Designing a nanobody against a SnoaL-like protein

The target is a bacterial SnoaL-like domain-containing protein: MNTTVADEPVDVARRYVAAFNGGDVDAMAACFTDSGSILDGMAPHLWQGATAPRDWYSDVMAESEHLGATGYFVELAAPAHNAVTGDDAYVVLPATMSFDLRGRRMVQTGASLTFALHRRGPSWLIAGWAWTKGAPAEPAVT

The starting nanobody, numbered sequentially along its chain, is: DVQLQASGGGSVQAGGSLRLSCVASQNVFSLLYAGWYRQVPGSQRERVALIGKNRILYAGSVEGRFTISRDNAKNSIYLQMNNLKPEDSAVYYCRAYTYKDYWGQGTQVTVSS

Predicted starting complex, target first:
């Protein structure tokens, strides 16, 4: 029964990032189509297919363990772009990422997330996203 | 609409403890993530602790001293603050992030040296 008002594309993008911030990989995967793509600065840079968000998340956790980085958190700003054409959407959200590196809080500003979304029935799903790196991460001022 | 009410602040001497509570008018703390933030006048709010489905994060300055917890049956989150320092003095805000971003009105914590 589809009694809930459908989210806008930007709401789905925000929900995906909030699920990441909360460590809820099932909620992340639920935001994606079965054939989605992820482009990120972390090797291997491209994840595709039905398991893309889960594989990406697993790789993030492995890289964080290798680097000694913890506490990745993404804060989104108002969309820079938010366009809907029929059943397709394009949303760009400026982003600030933070993490702890060996006990020191690090912040990267000037990044963005670009989402492509596709409507399936009453729901919008992520067809793919790309992370565009901003300035190099710097220690937060204490 | 959802209302978050923070309480439990107060004045303590350095080394003391306080427990903050945040009660929501609806079940919002189990959805995506929730947390505690703090702000001193003239500064931006900073994240102190976050609790999600499979993740708990702390600011480095409070790790080992503060503990966030959640009681979904009571629509509440808590922050146990031990070994308080004067630098911990701030207004503490609870936050719940779902489809919308909800904030409590804050509770003052003052730690004297």
């Amino acid at each position: 029964m589809n009694t809930t008002v459908a989210d806008e594309p930007v709401d789905v993008a925000r929900r995906y990032v909030a699920a990441f911030n909360g460590g809820d990989v099932d909620a992340m995967a639920a935001c994606f189509t079965d054939s989605g793509s992820i482009l990120d600065g972390m090797a291997p840079h491209l994840w595709q297919g039905a398991t893309a968000p889960r594989d990406w998340y697993s790789d993030v956790m492995a890289e964080s363990e290798h680097l000694g980085a913890t506490g990745y958190f993404v804060e989104l700003a108002a969309p820079a772009h938010n366009a809907v054409t029929g059943d397709d959407a394009y949303v760009v959200l400026p982003a600030t990422m933070s993490f702890d590196l060996r006990g020191r809080r690090m912040v990267q500003t000037g990044a963005s997330l670009t989402f492509a979304l596709h409507r399936r029935g009453p729901s919008w799903l992520i067809a793919g996203w790309a992370w565009t790196k901003g300035a190099p991460a710097e220690p937060a001022v204490t | 609409d959802v209302q978050l009410q923070a309480s439990g602040g107060g004045s303590v001497q350095a080394g003391g403890s306080l427990r903050l509570s945040c009660v929501a008018s609806q079940n919002v703390f189990s959805l995506l993530y929730a947390g505690w933030y703090r702000q001193v006048p003239g500064s931006q709010r900073e994240r102190v602790a976050l609790i999600g489905k499979n993740r708990i994060l702390y600011a480095g300055s409070v790790e080992g001293r503060f503990t966030i917890s959640r009681d979904n049956a009571k629509n509440s989150i808590y922050l146990q603050m031990n070994n308080l320092k004067p630098e911990d003095s701030a207004v503490y805000y609870c936050r719940a992030y779902t489809y919308k971003d909800y904030w409590g009105q804050g509770t003052q914590v003052t730690v004297s040296s």

All structures and binding outcomes here come from a predictive model, not from measurement.

What happens if the nanobody's lysine 53 changes to asparagine and arginine 95 to lysine? Lys53, in CDR2, forms a backbone hydrogen bond with the target's Gly22 and salt bridges with Asp24 and Asp26. Arg95, in CDR3, pairs with the target's Glu75. The predicted effect is strongly negative, and the model cannot place the binder reliably. Losing the positive charge beside the aspartates is a plausible cause, though either replacement could matter.

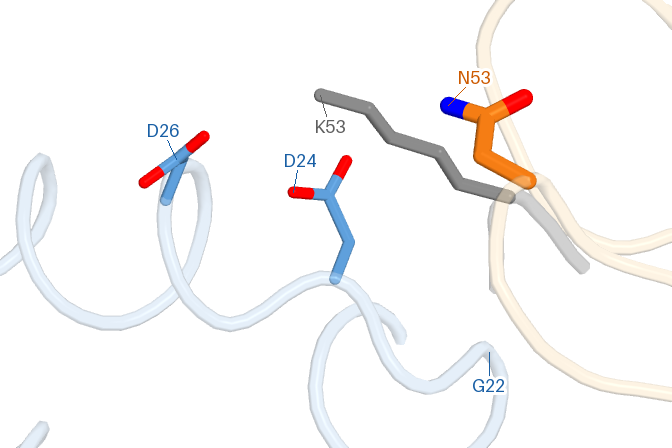
Lysine 53 to asparagine, overlaid near the target's Gly22, Asp24 and Asp26, with the old side chain gray, the new one orange and target residues blue. Only one of the repeated predictions is pictured each time, with dashes for its possible hydrogen bonds; the text goes by what most predictions agree on, which may be fewer bonds.

How about tyrosine 33 to phenylalanine, glycine 52 to histidine and asparagine 54 to serine? Tyr33, in CDR1, lies against the target's Ala18, Asn21 and Phe73. Gly52 grazes its Gly22, and Asn54 hydrogen-bonds to the backbone of Gly22 and Gly23. This step has a large negative predicted effect and leaves no dependable pose. Histidine may crowd a spot where CDR2 runs close to the target.

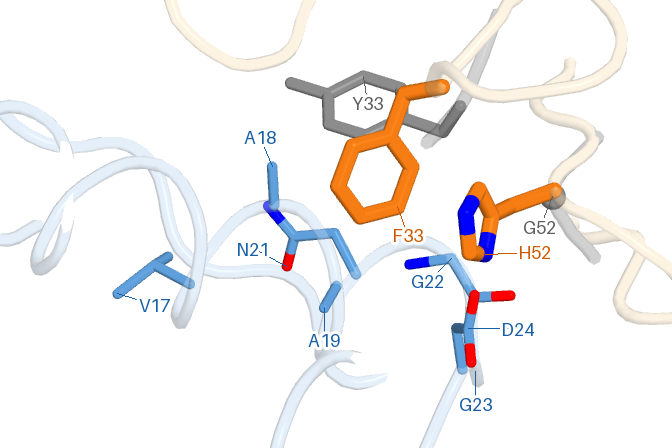
Tyrosine 33 to phenylalanine and glycine 52 to histidine, overlaid near the target's Ala18, Asn21 and Gly22.

What follows from valine 28 to isoleucine, alanine 34 to methionine and tyrosine 97 to lysine? The first two, in CDR1, have no lasting target contact, while Tyr97 rests on the target's Ala18. The predicted effect is strongly positive, and this design becomes the template, the one that later steps modify. Lys97 still meets Ala18, and Ile28 and Met34 stay off the target. Elsewhere, Tyr33 gains contact with the target's Gly22, Arg55 with Gly71 and Tyr99 with Asp11, while Asn54 loses its bond to Gly22. The loops may settle more snugly, but no single replacement can take the credit.

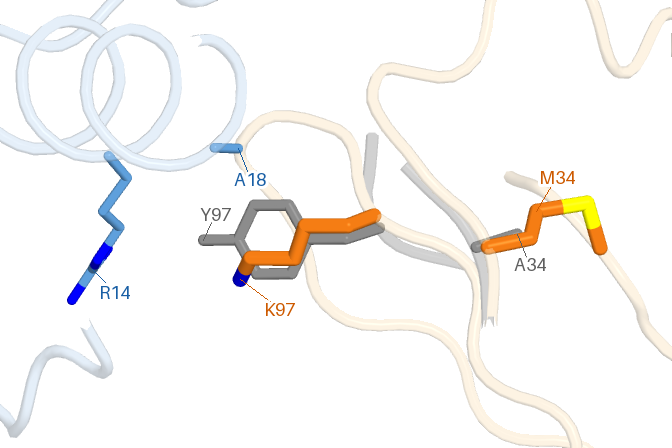
Tyrosine 97 to lysine and alanine 34 to methionine, with the target's Arg14 and Ala18.

What comes of arginine 55 to tyrosine, threonine 98 to serine and tyrosine 99 to serine? Arg55 hydrogen-bonds to the backbone of the target's Asn21 and Tyr72 and lies along Gly22, Gly23 and Gly71. Thr98 brushes the target's Ala18, and Tyr99 covers Ala6, Asp11, Arg14 and Arg15. The prediction turns sharply negative, with no trustworthy placement. Tyrosine probably cannot reproduce arginine's spread of hydrogen bonds, and serine offers little packing surface.

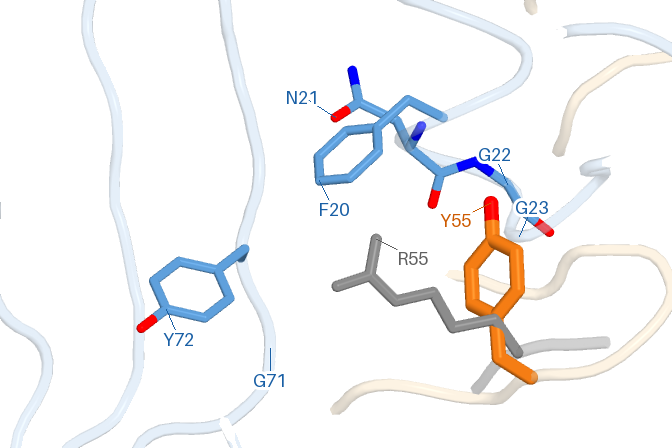
Arginine 55 to tyrosine, overlaid near the target's Asn21, Gly22 and Tyr72.

And tyrosine 99 to glycine with aspartate 101 to glutamate? Tyr99 leans on the target's helix at Asp11, Arg14 and Arg15, while Asp101 sits near the like-charged Glu75. The predicted effect is heavily negative. Gly99 only skims the helix, and Glu101 has no lasting contact. Asn54 regains its bond to the target's Gly22, but Tyr33 leaves Gly22 and Arg55 leaves Gly71. The missing ring is the likeliest cost.

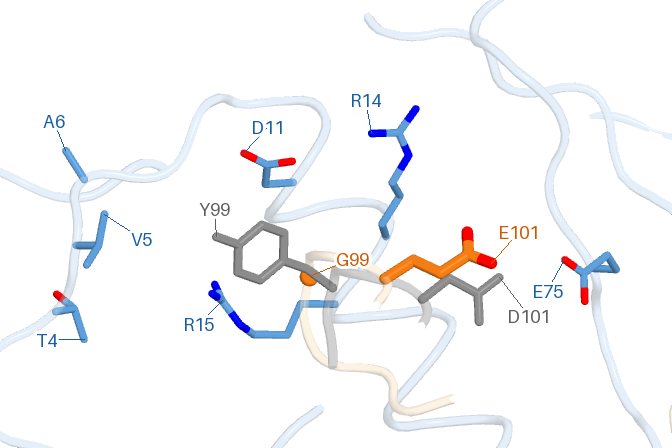
Tyrosine 99 to glycine and aspartate 101 to glutamate, with the target's Asp11, Arg14, Arg15 and Glu75.

Where do asparagine 54 to arginine, leucine 57 to methionine and tyrosine 99 to leucine lead? Asn54 bonds to the backbone of the target's Gly23, Leu57 touches Gly71, and Tyr99 lies on the helix around Arg14. The predicted effect is roughly neutral, so the template stays. The binder docks differently, however. Arg54 meets the target's Pro44 and hydrogen-bonds with Leu46 and Asp59, Met57 rests on Ala62, Glu63 and His66, and Leu99 is left free. The tie therefore does not show that these residues suit the original site.

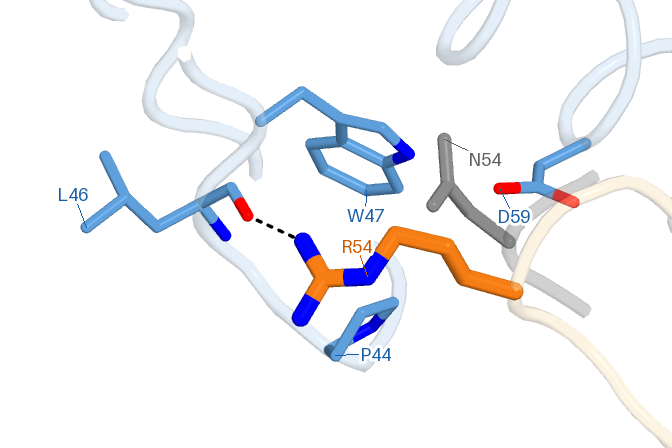
Asparagine 54 to arginine near the target's Pro44, Leu46 and Asp59, with the earlier binder overlaid on the variant's pose.

What do leucine 50 to alanine, alanine 59 to valine and threonine 98 to leucine do? Leu50, in CDR2, presses against the target's Phe73, while Ala59 and Thr98 just reach its Arg105 and Ala18. A large negative effect is predicted, and the docking is uncertain. Alanine may be too short to maintain hydrophobic contact with the phenyl ring.

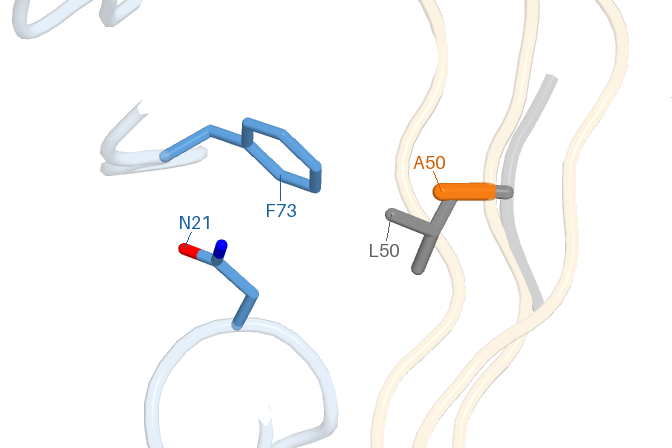
Leucine 50 to alanine, with the target's Asn21 and Phe73.

Suppose leucine 32 changes to glycine, asparagine 54 to glutamine and arginine 95 to phenylalanine: what then? Leu32, in CDR1, nestles against the target's Arg15, Ala18 and Ala19. Asn54 bonds to its Gly23, and Arg95 pairs with Glu75. The predicted effect is again strongly negative, without a reliable pose. Small alanines leave room on a helix for a partner's nonpolar side chain, and glycine presumably leaves that space empty.

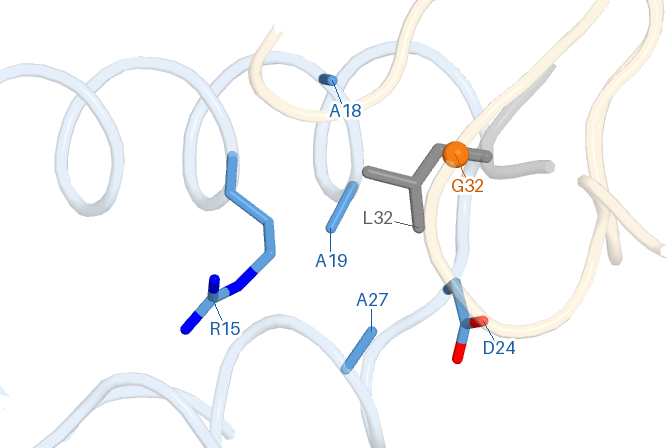
Leucine 32 to glycine, with the target's Arg15, Ala18 and Ala19.

How does the template respond to leucine 32 to asparagine, arginine 55 to isoleucine and lysine 97 to glutamine? Leu32 and Lys97 both touch the target's Ala18, and Arg55 bonds to the backbone of Asn21 and Tyr72. The modelled response is very negative, and no convincing complex forms. Isoleucine's side chain cannot donate hydrogen bonds, and asparagine seems ill suited to an alanine patch.

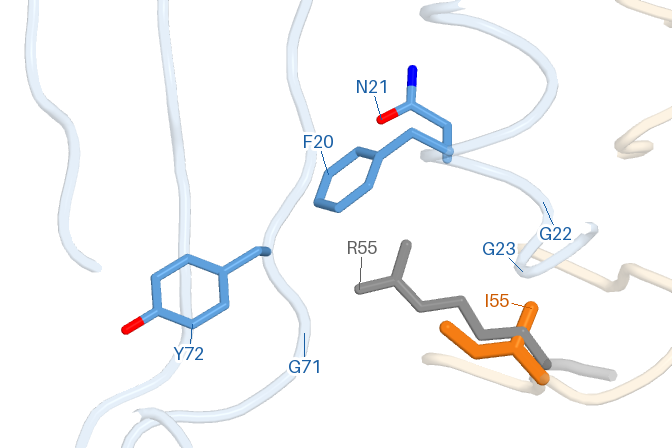
Arginine 55 to isoleucine, overlaid near the target's Asn21, Gly22 and Tyr72.

What about tyrosine 33 to leucine, leucine 57 to isoleucine and aspartate 101 to glutamate? Tyr33 spans the target's Ala18, Asn21, Gly22 and Phe73. Leu57 touches its Gly71, and Asp101 neighbors Glu75. The predicted effect is negative by a wide margin, with the pose in doubt. Leucine may lack the reach and flat face needed to span that surface.

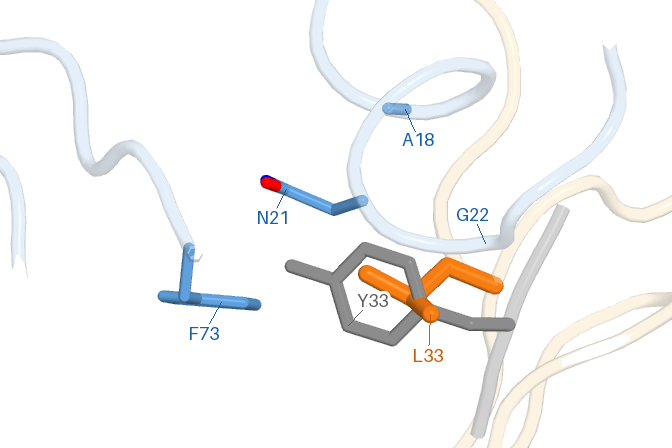
Tyrosine 33 to leucine, with the target's Ala18, Asn21, Gly22 and Phe73.

What if tyrosine 33 to leucine comes with leucine 50 to tyrosine and threonine 98 to phenylalanine? Tyr33 and Leu50 share the target's Phe73, and Thr98 grazes Ala18. Here too the predicted effect is strongly negative and the placement unreliable. Rings added at other positions apparently do not substitute for the one at 33, and may cause crowding themselves.

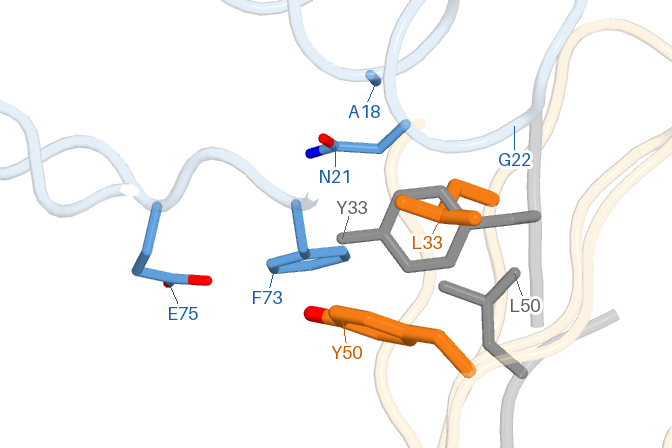
Tyrosine 33 to leucine and leucine 50 to tyrosine, with the target's Ala18, Asn21 and Phe73.

How does leucine 32 to asparagine fare alongside asparagine 54 to lysine? Leu32 covers the target's Arg15, Ala18 and Ala19, and Asn54 bonds to Gly23. The pair has a large negative predicted effect. Asn32 holds on to Ala18 alone, Lys54 makes a backbone bond with Gly22 in place of the Gly23 bond, and Arg55 slips off Gly71. Thinner packing on the helix probably contributes.

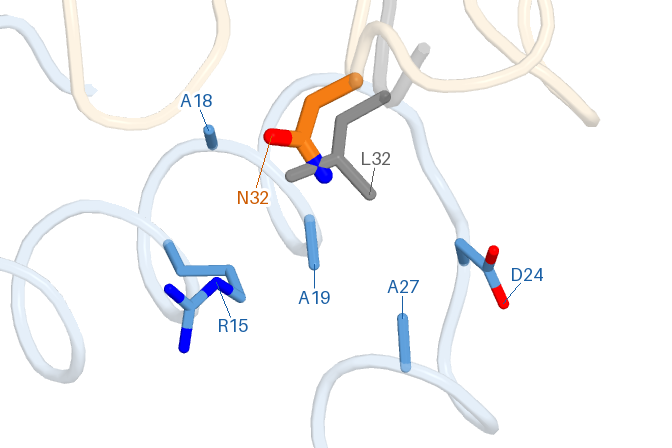
Leucine 32 to asparagine, with the target's Arg15, Ala18 and Ala19.

What results from tyrosine 33 to phenylalanine, leucine 50 to asparagine and leucine 57 to methionine? Tyr33 and Leu50 flank the target's Phe73, and Leu57 rests on Gly71. The prediction is deeply negative. All the new side chains touch Phe73, and Met57 keeps Gly71, but Phe33 misses Gly22. Arg55 loses its Asn21 bond and Gly71 contact, while Asn54 regains Gly22 and Asp101 moves away from Glu75. Merely touching Phe73 seems insufficient: tyrosine's hydroxyl or leucine's nonpolar surface may matter.

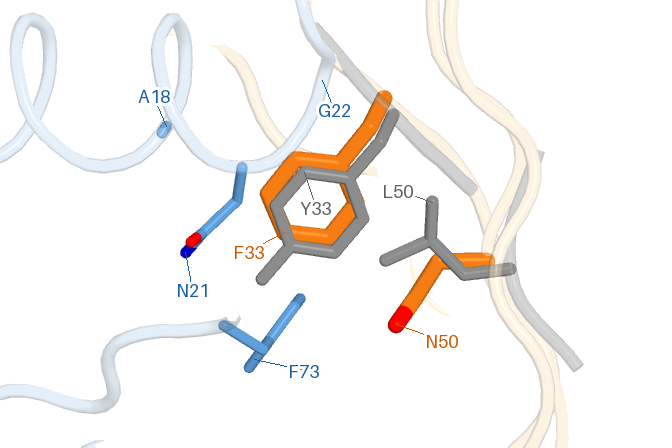
Tyrosine 33 to phenylalanine and leucine 50 to asparagine, with the target's Asn21, Gly22 and Phe73.

What happens with serine 30 to threonine, arginine 55 to tryptophan and tyrosine 99 to phenylalanine? Ser30 stays off the target, Arg55 bonds to the backbone of its Asn21 and Tyr72, and Tyr99 lies by Asp11, Arg14 and Arg15. The predicted effect is severely negative, and no clear pose emerges. Rigid tryptophan likely fits poorly where slender arginine reaches the backbone.

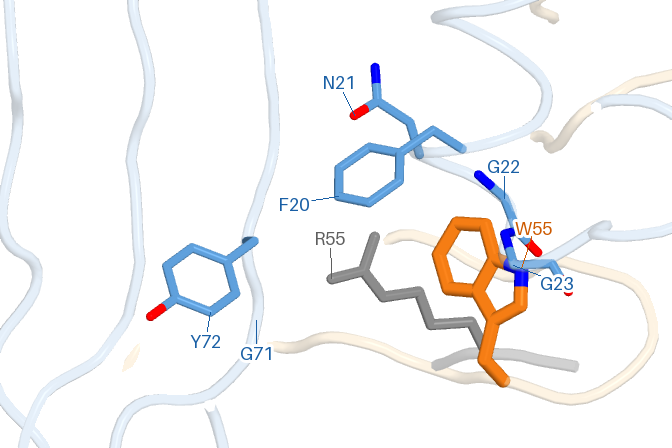
Arginine 55 to tryptophan, overlaid near the target's Asn21, Gly22 and Tyr72.

And phenylalanine 29 to glutamine with aspartate 101 to glycine? Phe29, in CDR1, has no lasting target contact, and Asp101 lies close to the target's Glu75. The predicted effect is positive, and this becomes the template. Neither new residue holds a contact, and Arg95 loses its salt bridge to Glu75, so that bridge appears dispensable. Relief of charge repulsion could explain the gain, although Gln29 may contribute.

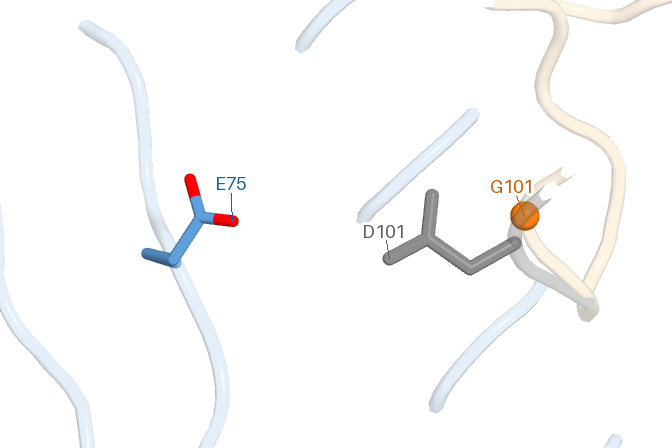
Aspartate 101 to glycine, with the target's Glu75.

What is the effect of tyrosine 33 to serine, asparagine 54 to histidine and arginine 55 to lysine? Tyr33 spans the target's Ala18, Asn21, Gly22 and Phe73. Asn54 bonds to the backbone of Gly23, and Arg55 to that of Phe20, Asn21 and Tyr72. It is predicted to be strongly negative, with no secure docking. Lysine keeps the charge but lacks arginine's broad hydrogen-bonding group, and serine gives up the ring; either could be responsible.

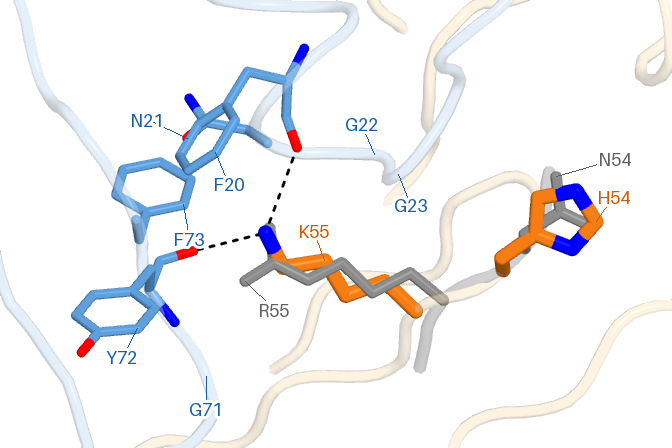
Arginine 55 to lysine and asparagine 54 to histidine, with the target's Phe20, Asn21, Gly23 and Tyr72.

The best design carries Ile28, Gln29, Met34, Lys97 and Gly101. It has a confidently modelled interface and is predicted to bind far better than the start: DVQLQASGGGSVQAGGSLRLSCVASQNIQSLLYMGWYRQVPGSQRERVALIGKNRILYAGSVEGRFTISRDNAKNSIYLQMNNLKPEDSAVYYCRAKTYKGYWGQGTQVTVSS

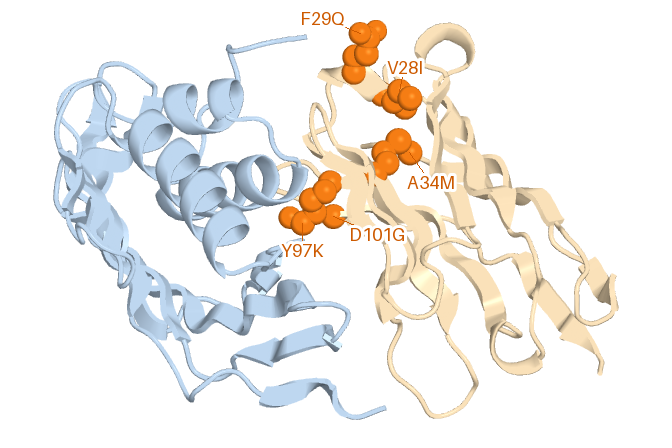
The final complex, with the target pale blue, the binder pale orange and side chains that differ from the start as orange spheres.

What does this target want from a binder? Replacements always came in groups, so each preference is an inference. On the target's helix, the predictions favor nonpolar Leu32 against Arg15, Ala18 and Ala19, and aromatic Tyr99 against Asp11, Arg14 and Arg15. The target's Phe73 suits the binder's Tyr33 and Leu50, with framework Arg47 alongside and Leu57 on nearby Gly71.

Exposed target backbone calls for hydrogen-bond donors: Arg55 for Phe20, Asn21 and Tyr72, and Asn54 for Gly23. Lys53 supplies a backbone bond to Gly22 and positive charge beside Asp24 and Asp26. The predictions argue against shrinking the packing residues or replacing Arg55, and more tentatively against bulk at binder position 52 or an acid near the target's Glu75. Both gains came from steps that kept these core residues and changed the ones around them.